Side-chain replacements in a nanobody against a DUF4339 domain-containing protein

The target is a DUF4339 domain-containing protein from a Planctomycetaceae bacterium.

Target sequence: MKGTGMSTDWFFIGRAGFFRRKKAIGPLSETEVLSRIDAGEILPQTLMRSEKKTRDRWVEMKKVGPAFAHFQKLQEEKQGEAT

Starting nanobody, numbered sequentially along the chain: EVQLVESGGGLVQPGGSLRLSCTASGMIFSNNLMGWYRQAPGNQRELAATISSNGRINYADSVKGRFTISRDKNTVYLQMNSLKPEDTAVYYCHLIAIYRNGDVDEYWGQGTQVTVSS

Here is the predicted structure of the unmutated complex.
């Protein structure tokens, strides 16, 4: 993917492919991470890693500020729609 | 296949210490993440501490400063100091082996009970 100069190389541990095997999925841009959150593929406990943003540590999505904020906004929208 | 063998759990008073260990037997790839998750009754399983094969460490906020994770090749240790009743849980050893093609093998231990009570 051609990114801006501010793109990161995110990976997450999730399931992919026909058999839904566990994989380290990436590299992803920040925009792609948000799309995967929208799709329910990245959850608060999903392990994520970025060379620059997490210094190559695997951390849960809930510890990644912008990603968790996006997830929380999505949850608030779902509760409003369920009413 | 890889097996995880845990030890070190038990009953301890508040303020006490325990040391958990977990050995991965069998073939293990050089790129991996080992660590500990815990689950109290009625709660979701939560990450406590992880350490990668290249030494990158991560702690949950609830244990930072009290727990220390370390490893020696295929054995991971969790030193738990200043234990509190809220640390009571089943602690599971966890291993993720990460292949060059992105495939992942994930392994869990059987769990060891840690109970902090007076």
């Amino acid at each position: 993917m051609k990114g801006t100069g501010m793109s990161t190389d995110w990976f997450f541990i999730g399931r992919a492919g026909f058999f839904r095997r566990k994989k380290a999925i990436g590299p992803l841009s920040e925009t792609e991470v948000l799309s995967r959150i929208d799709a329910g593929e990245i959850l608060p406990q999903t392990l994520m890693r970025s060379e620059k943003k997490t210094r190559d540590r695997w951390v849960e999505m809930k510890k990644v500020g912008p990603a968790f904020a996006h997830f929380q906004k999505l949850q608030e929208e779902k509760q409003g729609e369920a009413t | 296949e890889v097996q995880l063998v845990e030890s070190g759990g038990g009953l301890v008073q508040p303020g006490g210490s325990l040391r958990l260990s977990c050995t991965a037997s069998g073939m293990i790839f050089s790129n991996n993440l080992m660590g500990w998750y815990r689950q109290a009754p009625g709660n979701q399983r939560e990450l406590a501490a992880t350490i990668s094969s290249n030494g990158r460490i991560n702690y949950a906020d609830s244990v930072k400063g009290r727990f220390t994770i370390s490893r020696d090749k295929n054995t991971v240790y969790l030193q738990m100091n200043s234990l509190k009743p809220e640390d009571t849980a089943v602690y599971y050893c966890h291993l993720i082996a990460i292949y060059r093609n992105g495939d992942v093998d994930e392994y869990w231990g059987q769990g060891t009970q840690v109970t902090v009570s007076s």

All structures and effects on binding described here are computational predictions, not measurements.

The first candidate combines Ile98Thr and Asp103Ala in the binder's CDR3 loop. Ile98 rests against target Trp58, and Asp103 forms a salt bridge with target Lys23. Predicted binding is a step back from the starting design, which is kept. The binder adopts a different pose, with Thr98 hydrogen bonding to the backbone of target Ala39 and touching target Gly40, while Ala103 only grazes target Arg20. Losing a hydrophobic contact and a charge pair together probably undermines the original arrangement.

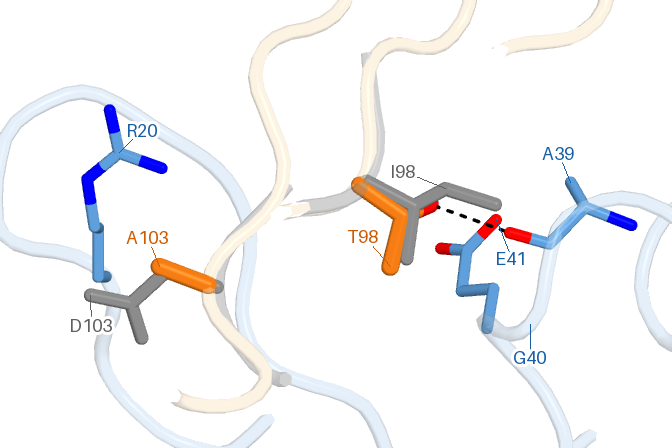
Ile98Thr and Asp103Ala near target Arg20, Ala39, Gly40 and Glu41, with the old binder laid onto the new pose, old side chains gray, new ones orange and target residues blue. Dashes in these pictures mark polar contacts in a single prediction; the text counts only contacts that most of the models share.

The next candidate pairs Ile57Phe in CDR2 with Ile98Phe. Ile57 has only marginal contact with target Arg57, while Ile98 lies against target Trp58. With these replacements, the binder is predicted to bind more tightly, and it becomes the best design so far. Phe98 reaches target Ile13 and Ala24 as well as Trp58, the backbone of Phe57 hydrogen bonds to target Arg57, and binder Val104 gains contact with target Ile13. The larger ring at 98 plausibly covers more of this hydrophobic patch, although the gain belongs to the pair.

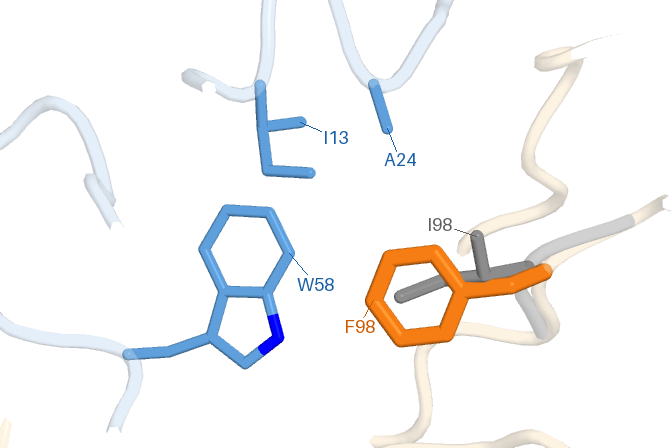
Ile98Phe with target Ile13, Ala24 and Trp58.

Val104Ile enlarges a CDR3 residue that sits against target Ile13, Lys22 and Lys23 and shares a backbone hydrogen bond with Lys22. The modelled interaction is preserved, and the replacement is not adopted. Ile104 keeps the same packing without that hydrogen bond, while binder Arg56 gains one to the backbone of target Arg55. The extra carbon seems to fit without offering a net advantage.

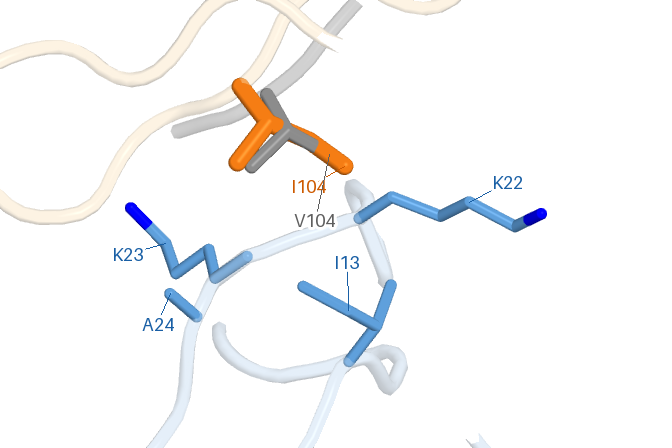
Val104Ile with target Ile13, Lys22, Lys23 and Ala24.

Leu33Arg alters the CDR1 residue that leans on target Trp58. For predicted binding, this is very harmful, and Leu33 stays. The model finds no reliable placement for the binder. A long, charged side chain is probably a poor substitute for a compact hydrophobic one against the tryptophan.

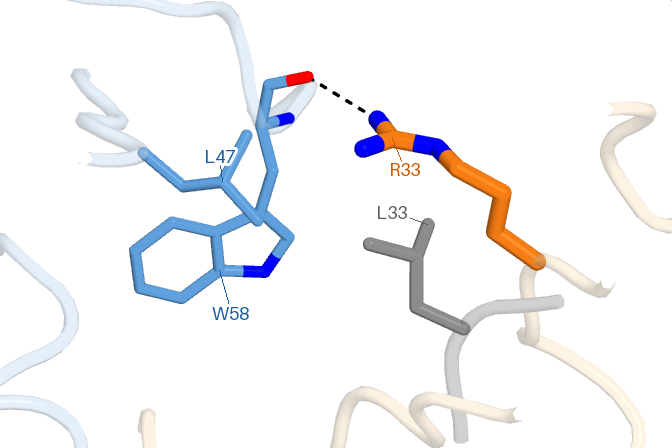
Leu33Arg with target Leu47 and Trp58.

Ile96Lys and Phe98Leu come together in CDR3. Ile96 brushes target Ile13 and Leu47, and Phe98 spans target Ile13, Ala24 and Trp58. The interface is expected to bind far worse than that of the best design so far, and the candidate is dropped. No dependable complex emerges. A charge beside hydrophobic residues and a smaller side chain over the patch could each contribute.

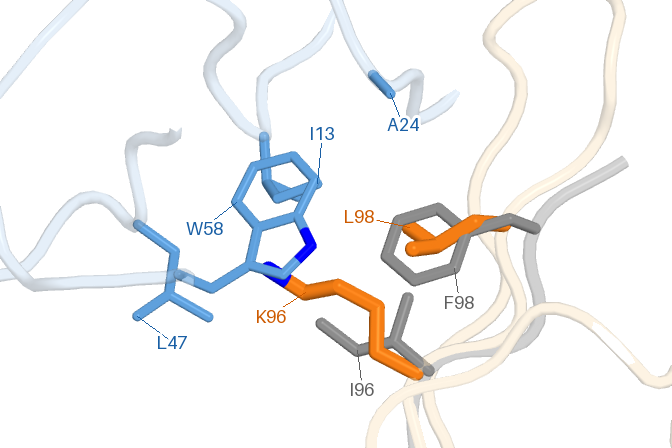
Ile96Lys and Phe98Leu, laid onto the earlier pose, with target Ile13, Ala24, Leu47 and Trp58.

Another candidate joins Tyr59Gln in CDR2 with Phe98Asn. Tyr59 lightly touches Lys63 in a target helix, while Phe98 covers the hydrophobic patch. In silico, the pair should lower affinity sharply, so neither is kept. The binding mode becomes uncertain. A small polar amide seems ill suited to target Ile13, Ala24 and Trp58, but the loss of the tyrosine may also matter.

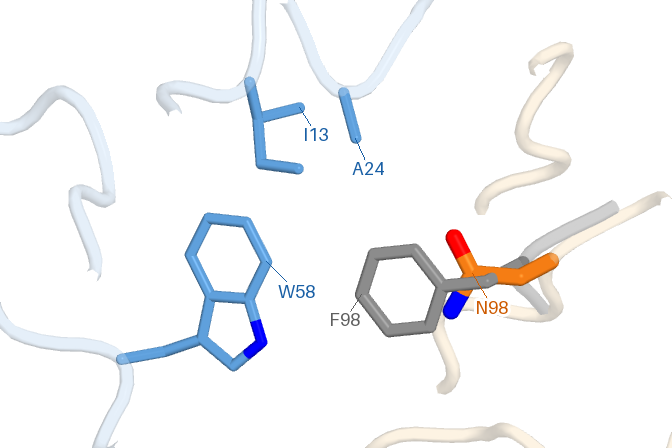
Phe98Asn, laid onto the earlier pose, with target Ile13, Ala24 and Trp58.

Leu33His puts an imidazole ring where the binder's leucine meets target Trp58. The prediction is a large regression from the best design so far, which stands. The binder cannot be positioned with confidence. Since arginine fares similarly, this site appears to need the nonpolar character or the particular shape of leucine.

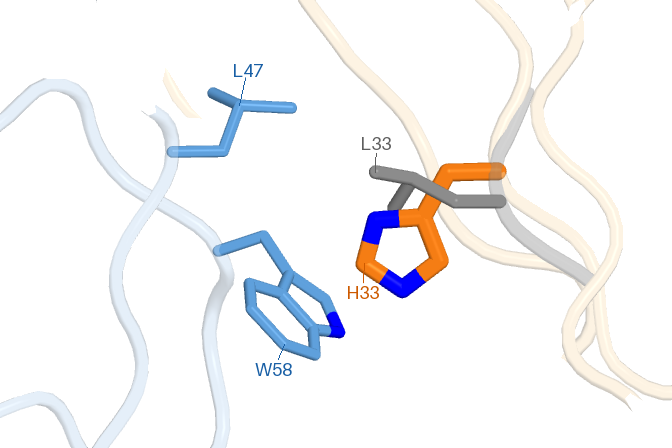
Leu33His with target Leu47 and Trp58.

Asp103Lys and Asp105Asn remove two acidic groups from CDR3. Asp103 pairs with target Lys23, and Asp105 makes glancing contact with target Arg21. With both replacements, the modelled binder appears to bind much less tightly, and they are discarded. No well-defined complex is obtained. The target strand here runs Arg21, Lys22, Lys23, so a more positive loop is likely to be repelled.

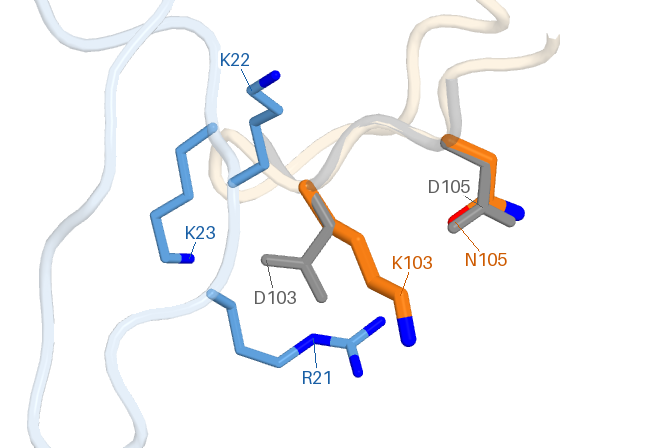
Asp103Lys and Asp105Asn, laid onto the earlier pose, with target Arg21, Lys22 and Lys23.

Phe57Tyr is combined with Val104Glu. Phe57 hydrogen bonds to target Arg57 through its backbone, while Val104 contacts target Ile13, Lys22 and Lys23 and bonds to the Lys22 backbone. In this variant, the predicted interaction is greatly weakened, and the best design so far is retained. The pose is unresolved. Despite the nearby lysines, glutamate may be unwelcome where valine meets target Ile13 and the hydrocarbon stems of those lysines, though the added hydroxyl at 57 cannot be excluded as a cause.

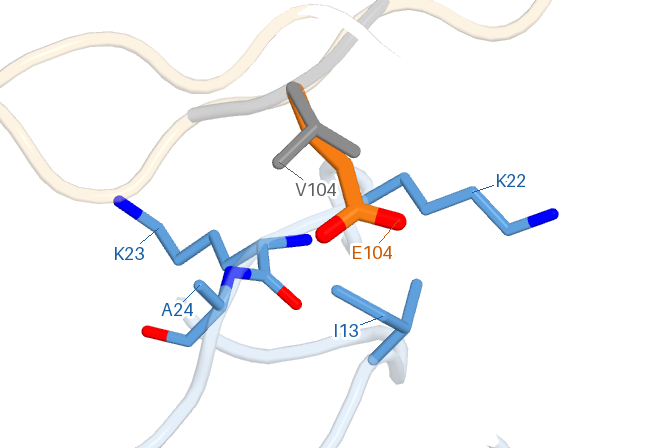
Val104Glu, laid onto the earlier pose, with target Ile13, Lys22, Lys23 and Ala24.

Phe98Ile restores the starting residue at 98 and is accompanied by Gly102Asn, also in CDR3. Phe98 touches target Ile13, Ala24 and Trp58, and Gly102 shares a backbone hydrogen bond with target Ala24. For computed binding, the combination is inconsequential, and it is not carried forward. Ile98 reaches only Trp58, whereas Asn102 keeps the backbone bond and adds packing against Ala24. Binder Arg56 gains a hydrogen bond to the target Arg55 backbone, but Phe57 loses its bond to target Arg57 and Val104 its contact with target Ile13. Gains and losses may simply cancel.

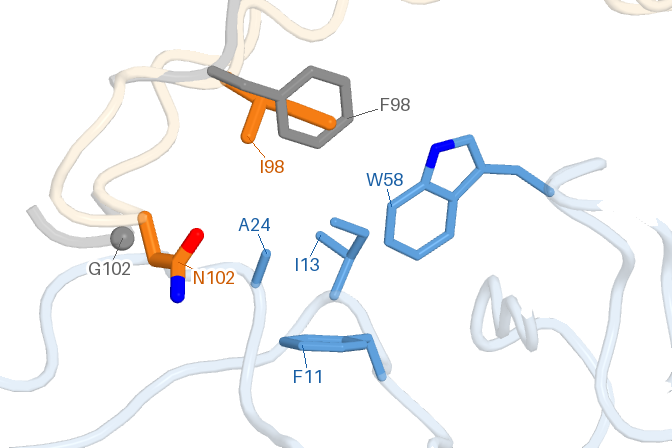
Phe98Ile and Gly102Asn with target Phe11, Ile13, Ala24 and Trp58.

Asn54Leu in CDR2 is tested with Phe98Met. Asn54 skims target Asp56, and Phe98 lies across the hydrophobic patch. The variant's interface is predicted to bind worse, so it is set aside. Leu54 makes no consistent target contact, and Met98 retains only target Trp58, although binder Ile96 now rests against target Ile13. A flexible methionine probably covers the patch less well than a ring, but the effect of Leu54 is not separated.

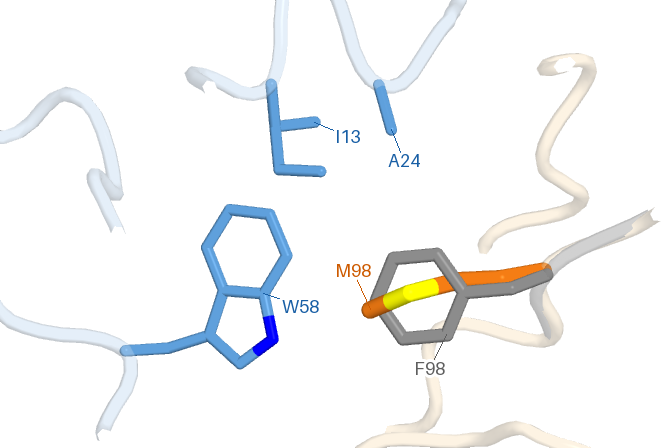
Phe98Met with target Ile13, Ala24 and Trp58.

Leu33Ile is paired with Asn101Ile in CDR3. Leu33 contacts target Trp58, while Asn101 only just reaches target Lys23. In silico, these replacements should reduce affinity greatly, and both are rejected. The model does not settle on a pose. Isoleucine is as hydrophobic as leucine but branches closer to the backbone, so shape may matter at 33, unless the loss of the polar Asn101 is responsible.

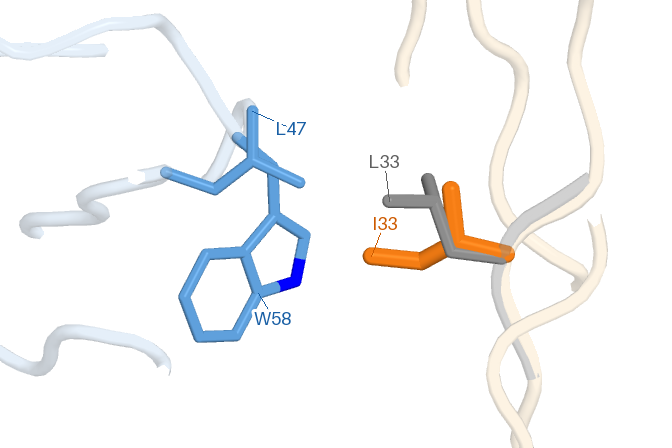
Leu33Ile, laid onto the earlier pose, with target Leu47 and Trp58.

Phe98Leu and Val104Leu change two binder residues that both touch target Ile13. Phe98 also meets target Ala24 and Trp58, and Val104 lies along target Lys22 and Lys23. The computed result falls far below the best design so far, which remains in place. No trustworthy arrangement is found. Both new residues are nonpolar, which suggests that hydrophobicity alone is insufficient. Position 98 may need the ring's breadth, or 104 the strand-favoring branch shared by valine and isoleucine.

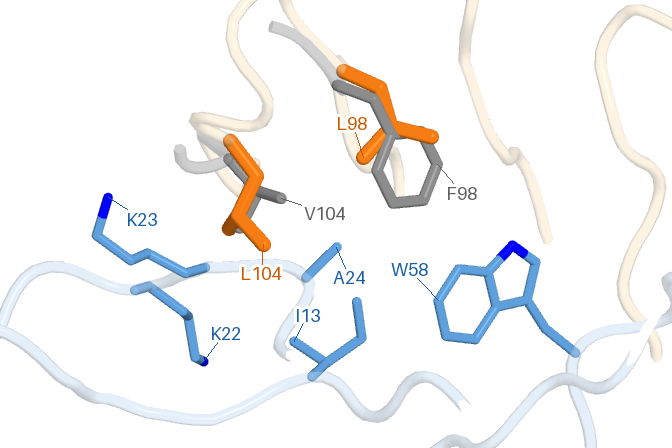
Phe98Leu and Val104Leu, laid onto the earlier pose, with target Ile13, Lys22, Lys23, Ala24 and Trp58.

Asp103Val alone replaces the binder's salt-bridge partner for target Lys23. With valine, the binder is predicted to hold the target less tightly, and Asp103 is kept. Val103 makes only faint contact with target Lys22 and Lys23. The likely cost is the loss of a polar group able to engage the lysine's amine.

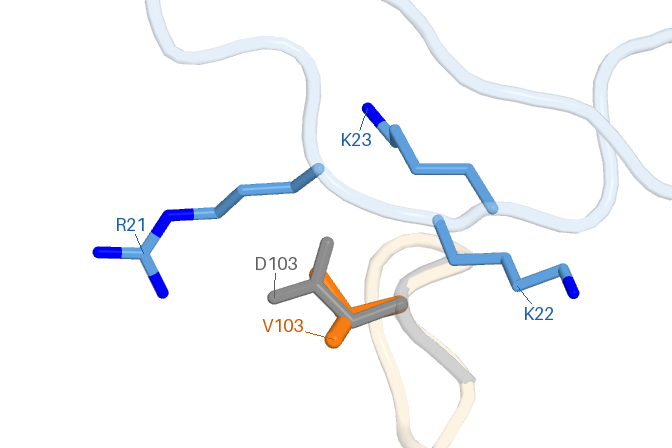
Asp103Val with target Arg21, Lys22 and Lys23.

Ile96Val comes with Glu106Arg, both in CDR3. Ile96 grazes target Ile13 and Leu47, and Glu106 forms a salt bridge with target Lys22. The modelled interaction is severely weakened, and the candidate goes no further. The binder's position is left uncertain. Turning an attractive charge pair into a repulsive one is a plausible cause, although the shorter side chain at 96 may add to it.

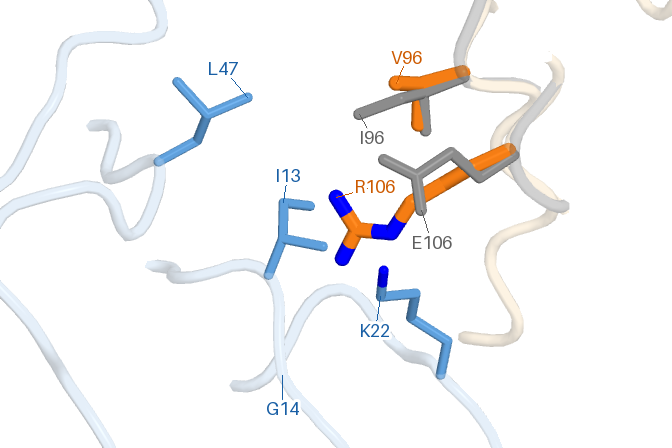
Ile96Val and Glu106Arg, laid onto the earlier pose, with target Ile13, Gly14, Lys22 and Leu47.

Ile96Leu moves a branch point in the binder side chain that brushes target Ile13 and Leu47. For predicted binding, it is beneficial, and this candidate, which retains Phe57 and Phe98, becomes the best design so far. Leu96 touches the same residues lightly and also grazes target Lys22, while binder Val104 loses its packing against target Ile13. These small contact changes do not explain the improvement.

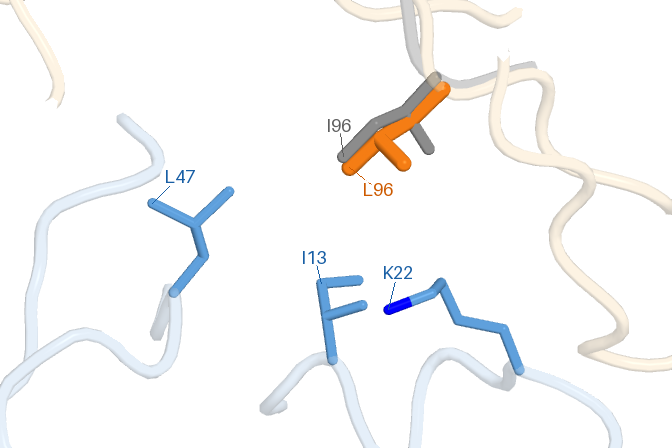
Ile96Leu with target Ile13, Lys22 and Leu47.

Arg56Met in CDR2 and Asp103Asn each remove a charge. Binder Arg56 lies close to the like-charged target Arg57, and Asp103 now forms salt bridges with target Arg21 and Lys23. The interface is expected to bind no differently, and the pair is not adopted. Met56 rests against target Arg57, while Asn103 lies against target Arg21 and hydrogen bonds to Lys23. Relief of repulsion may offset the lost salt bridges, or an amide may preserve enough of the polar contact that valine cannot make.

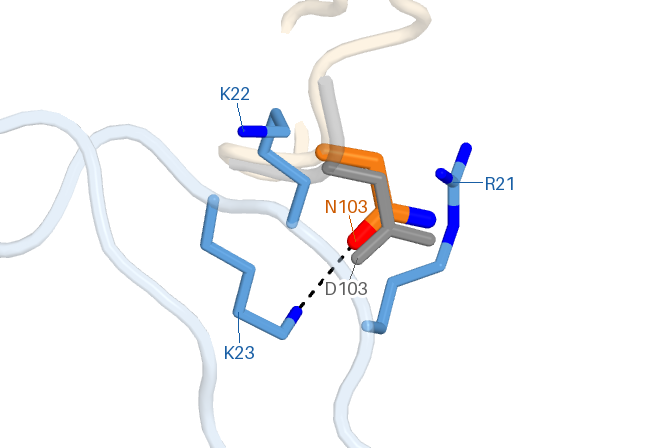
Asp103Asn with target Arg21, Lys22 and Lys23.

Glu106Tyr replaces a binder residue that both lies against target Lys22 and pairs with its charge. In silico, it should lower affinity substantially, so Glu106 stays. No convincing complex is produced. Together with the arginine-containing candidate, this suggests that the site needs a carboxylate, or tolerates bulk poorly.

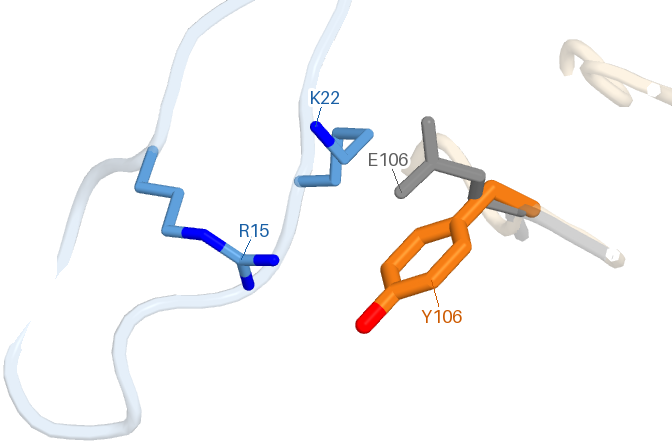
Glu106Tyr, laid onto the earlier pose, with target Arg15 and Lys22.

Asn58Asp in CDR2 is combined with Gly102Asn. Binder Asn58 has slight contact with target Trp58 and Val59, and Gly102 bonds to the backbone of target Ala24. The prediction is an improvement on the best design so far, and both replacements are kept. Asp58 forms salt bridges with target Arg57 and Lys63 and rests against target Val59, while Asn102 keeps the backbone bond and adds packing against Ala24. The close approach of binder Arg56's charge to target Arg57 disappears, as do the Phe57 hydrogen bond and the salt bridge from framework Asp61 to target Lys63. An acid between two basic residues is an attractive explanation, but neither replacement is tested alone.

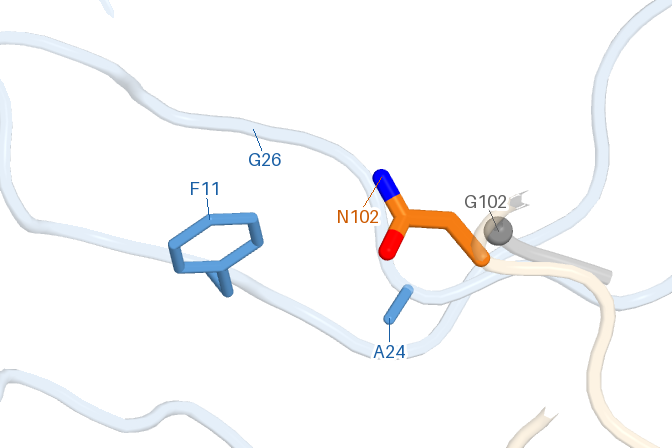
Gly102Asn with target Phe11, Ala24 and Gly26.

This candidate is the best overall, carrying Ile57Phe, Asn58Asp, Ile96Leu, Ile98Phe and Gly102Asn. It is predicted to bind far better than the starting design, with a confidently modelled interface.

Final sequence: EVQLVESGGGLVQPGGSLRLSCTASGMIFSNNLMGWYRQAPGNQRELAATISSNGRFDYADSVKGRFTISRDKNTVYLQMNSLKPEDTAVYYCHLLAFYRNNDVDEYWGQGTQVTVSS

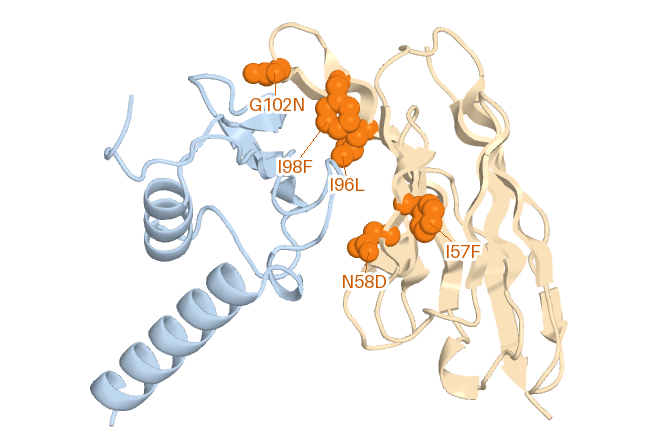
The final complex, with the target pale blue, the binder pale orange and side chains that differ from the start as orange spheres.

The predictions favor a binder that covers the target's hydrophobic patch and meets the basic residues around it with acids. Binder Leu33 contacts target Trp58, Leu96 contacts target Ile13, and Phe98 spans both along with Ala24. Of these, leucine at 33 and 96 has support from single replacements, while the case for a ring at 98 rests on paired ones. Along the target's strand, binder positions 102 and 104 supply backbone hydrogen bonds, with asparagine at 102 and valine at 104, where isoleucine is tolerated. Binder Asp103 and Glu106 complement target Arg21, Lys22 and Lys23, though asparagine may serve at 103, and binder Asp58 complements target Arg57 and Lys63.

The predictions disfavor arginine or histidine at binder position 33, valine at 103 and tyrosine at 106. Less certainly, because the evidence comes from pairs, they also disfavor polar or charged residues at 96, 98 and 104, and positive charges facing the target's basic strand.